# Reading a nanobody interface on TusA

The surface this nanobody covers on TusA, a sulfur carrier protein from Gammaproteobacteria, is formed mainly by two helical stretches and a short loop. It offers a hydrophobic patch of methionine, valine, proline and phenylalanine side chains, bordered by charged residues. Every structure here, and every gain, loss or tie, is a computational estimate rather than a measurement.

Target sequence: MLIEADAELDARGLFCPEPVMMLHTKVRELAAGEVLKVSATDPSTQRDIPKFCTFLEHQLLDSSEEDGTYTYFIRKKL

Starting nanobody: EVQLLESGGGEVQPGGSLRLSCAASGFTLGEYFMSWYRQAPGKQREWVSIIFEDGSALYAESVKGRFTISRDNAKNTLYLQMSSLRAEDTAVYYCARYDAYPDSRGRLRIRAYWGQGTLVTVKP

The predicted pose of the binder on its target:
């Protein structure tokens, strides 16, 4: 239900490829196993963020949408 | 100094192919997010494709399956292989290097360095 995040990334109002560029940069700052909450409004993130997680072996803990805002919780790989 | 020099544009028939090149100097291309953009007459510049430092790539929906971004780190050169070209692909194509950095308030910001562009014309 509620996932606690260690960090947040606000990518609302941005369009591809900017949300994924910021995600790459922000995840570098995390320690292994830390959880990042990502907020976005570009629908392409629904495809691109899961692809990011799969490619880099991070864990997509949750993905949701409410009122045009997409929210993702990502745990950096161990 | 950072420089990006695009080449490979030209005229092509619908359904044809072109490969664009972007020679980079002043930095190691493989250490950065590299992208292609295009600007058609009378329109805003639009994103086409990006390759990340880990080699993964993303594409705009309008070009997916037809365009392939790649790089050759030994030549410090970025490529865009375009196939199945259509009239709507006519545009000046730009190579870009992206830097991400925090602004004075700690928010992540993106800055791009652009090339001069190469024109692709797909005949009607």
């Amino acid at each position: 239900m509620l996932i606690e995040a260690d960090a947040e990334l606000d990518a609302r109002g941005l369009f591809c490829p900017e949300p994924v560029m910021m995600l790459h940069t922000k995840v570098r700052e995390l320690a292994a196993g830390e959880v990042l909450k990502v907020s976005a409004t570009d629908p392409s993130t629904q495809r691109d963020i899961p692809k990011f997680c799969t490619f880099l072996e991070h864990q997509l803990l949750d993905s949701s949408e409410e009122d045009g805002t997409y929210t993702y919780f990502i745990r950096k790989k161990l | 100094e950072v420089q990006l020099l695009e080449s490979g544009g030209g005229e092509v028939q619908p359904g044809g192919s072109l490969r664009l090149s972007c020679a980079a100097s002043g930095f190691t291309l493989g250490e950065y997010f590299m992208s292609w953009y295009r600007q058609a007459p009378g329109k805003q510049r639009e994103w086409v494709s990006i390759i990340f430092e880990d080699g993964s790539a993303l594409y705009a929906e309008s070009v997916k399956g037809r365009f392939t971004i790649s790089r050759d780190n030994a030549k410090n050169t970025l490529y865009l292989q375009m196939s199945s070209l259509r009239a709507e692909d006519t545009a000046v194509y730009y190579c870009a290097r992206y830097d991400a950095y925090p602004d004075s308030r700690g928010r992540l910001r993106i800055r791009a360095y652009w090339g001069q562009g190469t024109l692709v014309t797909v005949k009607p």

Numbering runs sequentially along each chain and follows no antibody scheme. The binder starts with Phe33 in CDR1, Ile50 and Phe52 in CDR2, and Tyr98 and Ile110 in CDR3 gathered around target Met21. Each step alters the running best, initially this starting design, and is compared with it.

## Step 1: I50F/L58D

Does the I50F/L58D variant retain less affinity for the target than the running best? Yes, it is predicted to retain less.

In the binder's CDR2, Ile50 rests on target Pro17 and Met21, and Leu58 on target Val20 and Asp48. The variant cannot be placed reliably, so its contacts are unknown. A ring may crowd the first site, or a carboxylate may suit the second poorly. Neither change is kept.

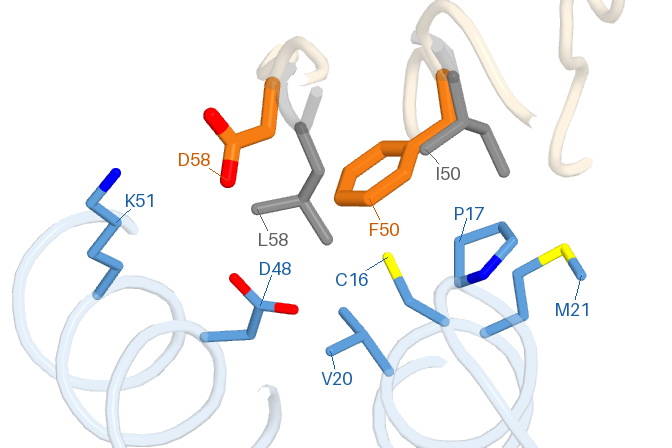
I50F/L58D near target Pro17, Val20, Met21 and Asp48, with old side chains gray, new ones orange and target residues blue. Dashes in these pictures mark polar contacts in a single prediction; the discussion ignores those that don't recur across predictions.

## Step 2: F52D/S56T

Would the binder bind better or worse after F52D/S56T? Far worse, the prediction suggests.

Binder Phe52 lies against target Val20, Met21 and His24, while Ser56, also in CDR2, touches target Phe55. No trustworthy arrangement emerges for the variant. Trading an aromatic ring for a charge on a largely hydrophobic surface is a likely cost, though the threonine may contribute. Both changes are dropped.

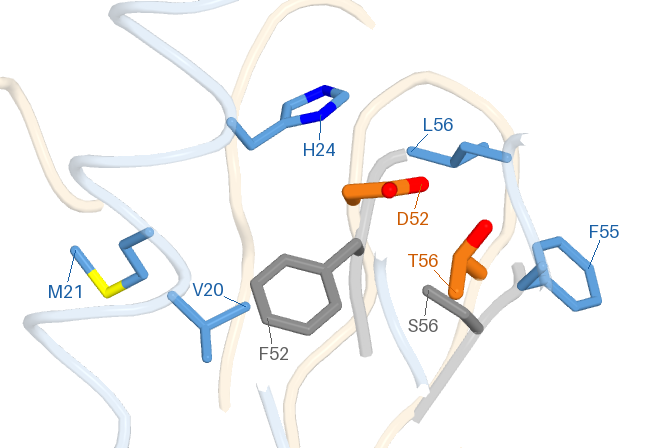
F52D/S56T with target Val20, Met21, His24 and Phe55.

## Step 3: I50F/L58V

Imagine a binder that differs from the running best only by I50F/L58V. How would its affinity compare? Its predicted affinity is lower.

Binder position 58 stays hydrophobic this time, so no added charge is involved. Phenylalanine may fit poorly against target Pro17 and Met21, or valine may fall short of target Val20. The modelled geometry is too uncertain to decide, and the starting design stays.

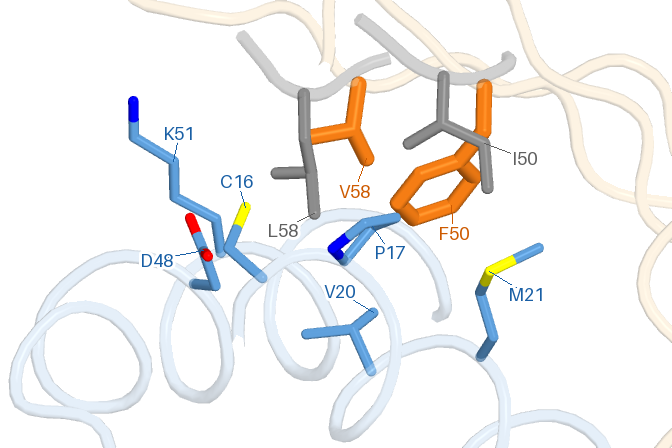
I50F/L58V with target Pro17, Val20, Met21 and Asp48.

## Step 4: I50L/L108V

Would I50L/L108V leave the binder holding the target any differently? Yes, it is expected to bind more weakly.

Leucine moves the branch point of binder Ile50, while valine shortens Leu108, a CDR3 residue touching target Met22. Both preserve hydrophobicity, which suggests that shape matters at one site or both, but there is no dependable structure to check. The pair is set aside.

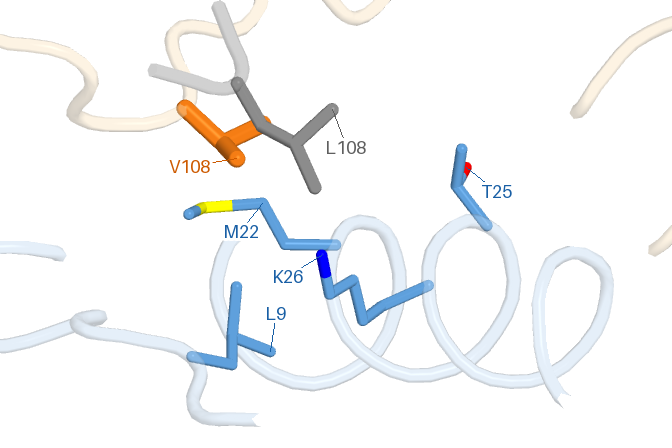
L108V with target Leu9, Met22, Thr25 and Lys26.

## Step 5: G55S/L58D

Would the G55S/L58D variant outcompete the running best for the target? No, it is predicted to lose by a wide margin.

Binder Gly55 only grazes target Phe55, but glycine may allow a CDR2 turn that serine resists. Aspartate at binder position 58 could repel target Asp48 and sacrifice packing on Val20. With the variant's placement unresolved, both ideas remain inferences. Neither change carries forward.

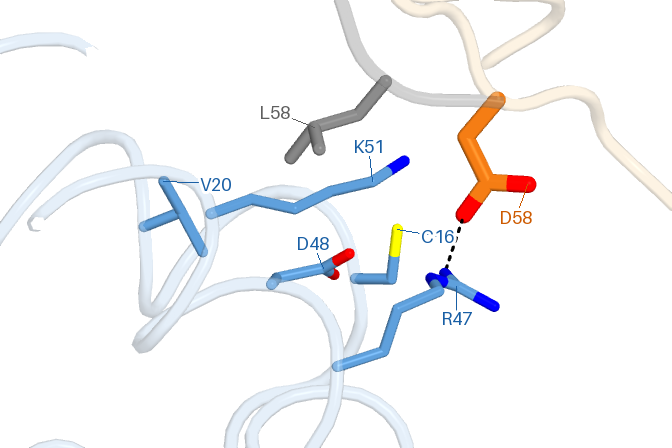
L58D with target Val20, Arg47, Asp48 and Lys51.

## Step 6: A100V/P102R

How would binding shift if the binder took on A100V/P102R? It is predicted to strengthen.

In CDR3, Val100 keeps alanine's contact with target Thr25 and offers more nonpolar surface. Pro102 has no stable partner, whereas Arg102 forms a salt bridge with target Glu29, although it also approaches the positive target Lys26. Either change could account for the gain, and both enter the running best.

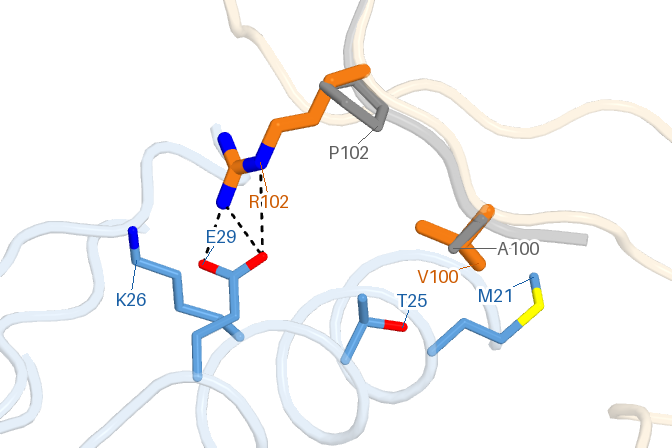
A100V/P102R with target Met21, Thr25, Lys26 and Glu29.

## Step 7: Y98L

Does the Y98L variant retain less affinity than the running best? No, it is computed to hold much more.

Tyrosine and leucine at this CDR3 position both meet target Met21, but with leucine present, binder Val100 reaches that methionine too. The smaller aliphatic side chain may let the loop settle more snugly around it. This single change earns the credit and is carried forward.

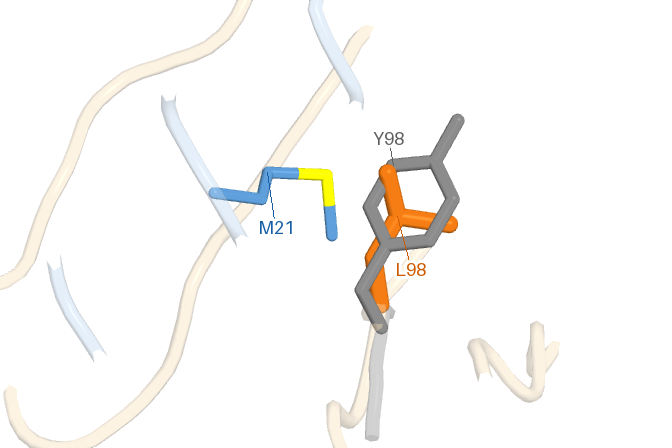
Y98L beside target Met21.

## Step 8: F33L/L58N

Would binding be better or worse after F33L/L58N? Much worse, by prediction.

In CDR1, Leu33 keeps phenylalanine's contact with target Met21 but loses His24. In CDR2, Leu58's packing against target Val20, Asp48 and Lys51 gives way to a hydrogen bond from Asn58 to that lysine. The polar bond apparently cannot repay the packing lost across the two sites, and the pair is dropped.

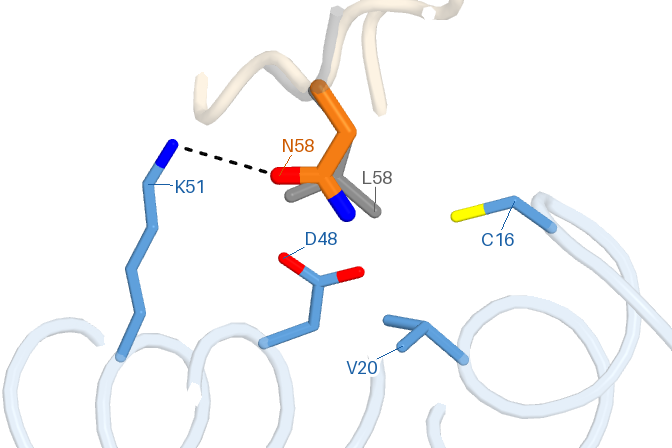
L58N with target Cys16, Val20, Asp48 and Lys51.

## Step 9: I50V/D54E

Imagine the running best altered only by I50V/D54E. How would its affinity compare? The modelled affinity is roughly unchanged.

Binder Val50 still touches target Pro17 but no longer reaches Met21. Glu54, also in CDR2, preserves aspartate's contacts with target Phe55 and Leu56 and adds a hydrogen bond to target His24. A loss and a gain may cancel, or both may be minor. The running best stays as it is.

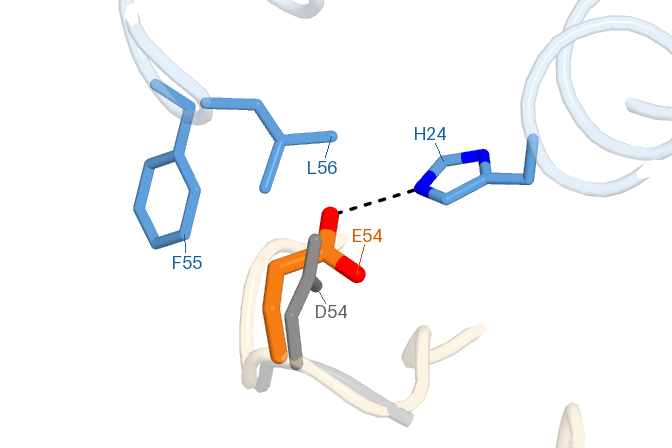
D54E with target His24, Phe55 and Leu56.

## Step 10: E53D/S56F

Would E53D/S56F make the binder bind any differently? Yes, more strongly, according to the prediction.

Where binder Ser56 touches only target Phe55, Phe56 spreads across target Val20, Lys51, Phe52 and Phe55. Binder Asp53 preserves glutamate's salt bridge to target Arg28. Nearby in CDR2, Asp54 gains a hydrogen bond to target His24 and its own bridge to Arg28, while Ala57 loses a backbone hydrogen bond to target Lys51. Broader packing and the added polar links plausibly outweigh that loss. Both changes join the running best.

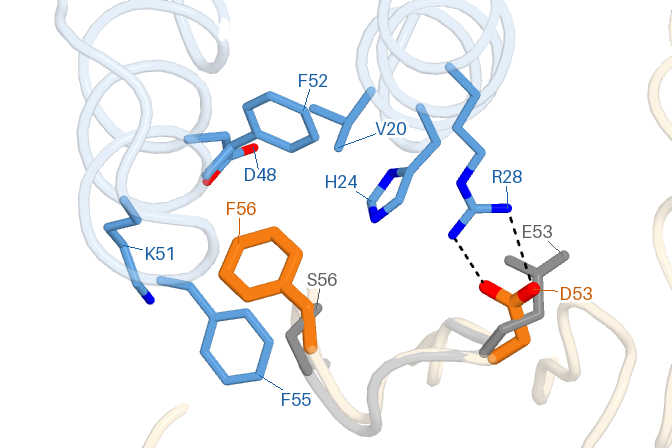
E53D/S56F with target Val20, Arg28, Lys51, Phe52 and Phe55.

## Step 11: R102Y

Would the R102Y variant outcompete the running best? Plausibly not; their predicted binding is evenly matched.

Binder Tyr102 lies against target Glu29 and hydrogen bonds to it, replacing arginine's salt bridge. It also removes a positive charge near target Lys26. These effects may balance, suggesting that this CDR3 position does not require a charge. Arg102 is retained.

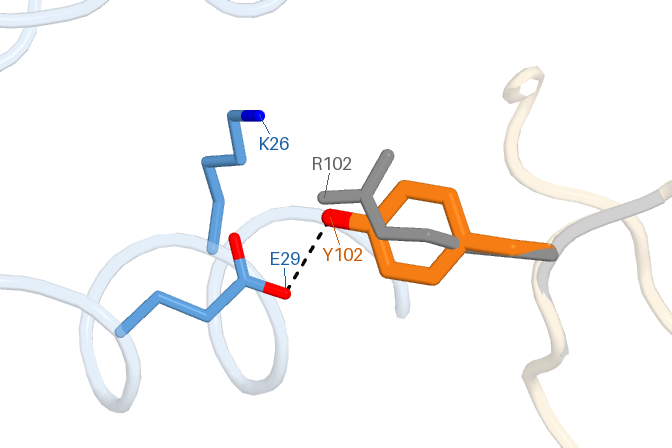
R102Y with target Lys26 and Glu29.

## Step 12: F56H

How would binding shift with F56H? It is expected to weaken.

Histidine at this CDR2 position still meets target Phe52 and Phe55, but loses phenylalanine's contacts with target Val20 and Lys51. A smaller, more polar ring seems less able to span the two helical stretches. The binder keeps Phe56.

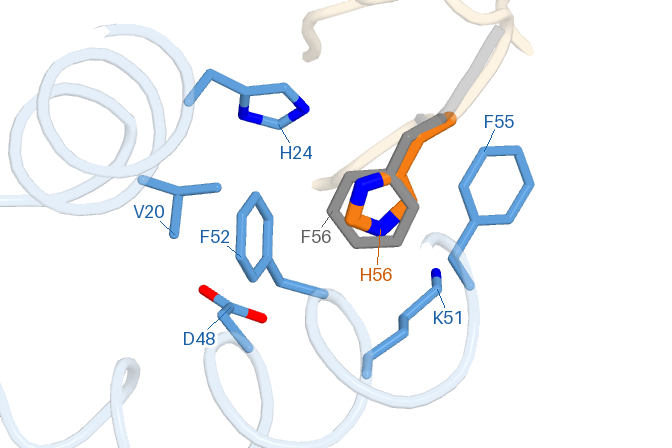
F56H with target Val20, Lys51, Phe52 and Phe55.

## Step 13: D53T/L58D

Does the D53T/L58D variant retain less affinity than the running best? Yes, it is predicted to retain far less.

Binder Thr53 only brushes target Arg28, and the salt bridges to it from binder positions 53 and 54 both vanish. Binder Asp58 pairs with target Lys51, but gives up leucine's packing and sits near the negative target Asp48. Binder Phe56 also loses target Val20. The cost seems spread across CDR2, and neither change is kept.

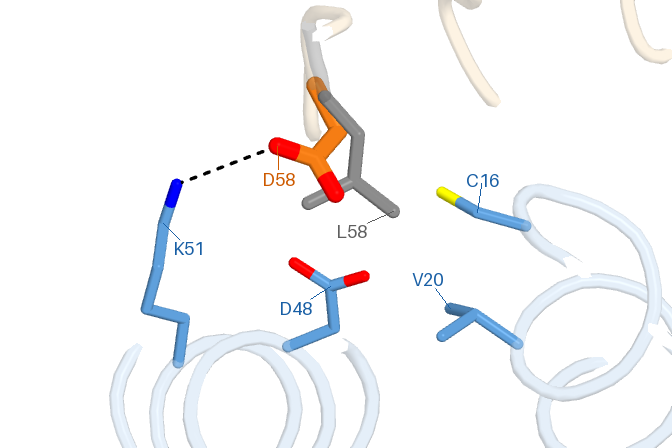
L58D with target Cys16, Val20, Asp48 and Lys51.

## Step 14: F33M/L58V

Would the binder bind better or worse after F33M/L58V? Worse, as computed.

Binder Met33 holds on to target Met21 but, like leucine earlier, misses His24. Binder Val58 keeps target Asp48 but loses Val20. Hydrophobic character alone appears insufficient when shape or reach differs, though the two effects cannot be separated. Phe33 and Leu58 remain.

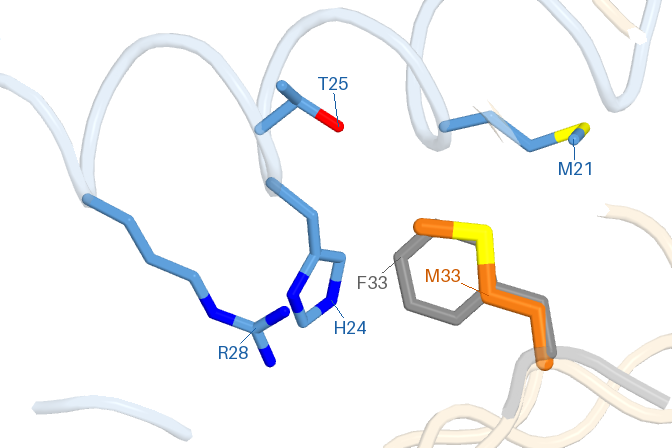
F33M with target Met21, His24, Thr25 and Arg28.

## Step 15: Y32S

Imagine a version that differs from the running best only by Y32S. How would its affinity compare? It is predicted to be comparable.

Neither tyrosine nor serine at this CDR1 position makes lasting contact with the target, despite sitting next to binder Phe33. That probably explains why removing a whole ring matters so little. Tyr32 stays.

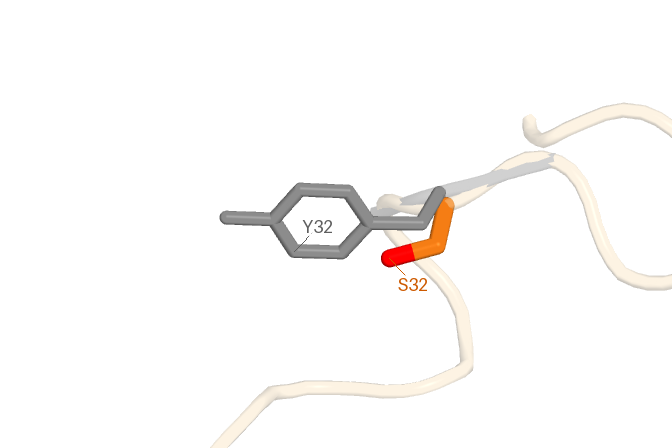
Y32S, with no target residue close enough to be drawn.

## Step 16: D54W

Would D54W leave the binder gripping the target any differently? Yes, its predicted grip is far weaker.

Binder Trp54 still contacts target His24, Phe55 and Leu56, but aspartate's hydrogen bond to His24 and salt bridge to target Arg28 are gone. Binder Phe56 also loses target Val20. The bulky ring probably both removes useful polar links and disturbs its CDR2 neighbor, so Asp54 is kept.

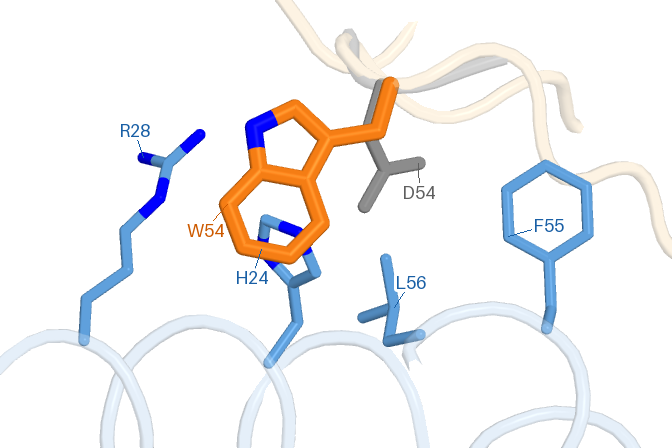
D54W with target His24, Arg28, Phe55 and Leu56.

## The resulting design

The overall best is the design from step 10. It carries E53D/S56F/Y98L/A100V/P102R, has a confidently modelled interface, and is predicted to bind far better than the start.

Final sequence: EVQLLESGGGEVQPGGSLRLSCAASGFTLGEYFMSWYRQAPGKQREWVSIIFDDGFALYAESVKGRFTISRDNAKNTLYLQMSSLRAEDTAVYYCARLDVYRDSRGRLRIRAYWGQGTLVTVKP

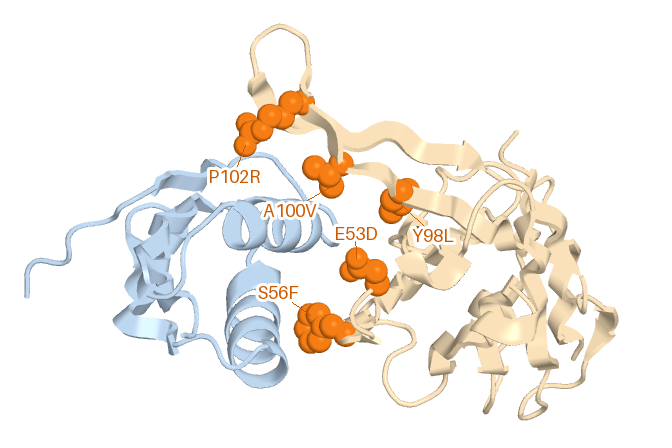
The whole final complex, with the target pale blue, the binder pale orange and side chains that differ from the start as orange spheres.

## What this target wants from a binder

The predictions favor a closely fitted hydrophobic cluster around target Met21, built from binder Phe33, Ile50, Phe52, Leu98, Val100 and Ile110. The clearest preference is leucine over tyrosine at 98. Variants that replace binder Phe33 or Phe52, or put phenylalanine or leucine at 50, all fare worse, although each carries a second change. Valine at 50 appears tolerated alongside Glu54.

Around target Val20, the predictions favor a large nonpolar ring at binder position 56 and leucine at 58. Leu58 is never changed alone, but every variant with aspartate, asparagine or valine there falls behind.

At the polar border, they favor acidic side chains at binder positions 53 and 54, facing target Arg28 and His24. Binder position 102 accepts arginine or tyrosine opposite target Glu29, and position 32 accepts serine as readily as tyrosine. The predictions argue against tryptophan at 54, against new charges on the hydrophobic patch, and against trading broad packing for an isolated polar bond.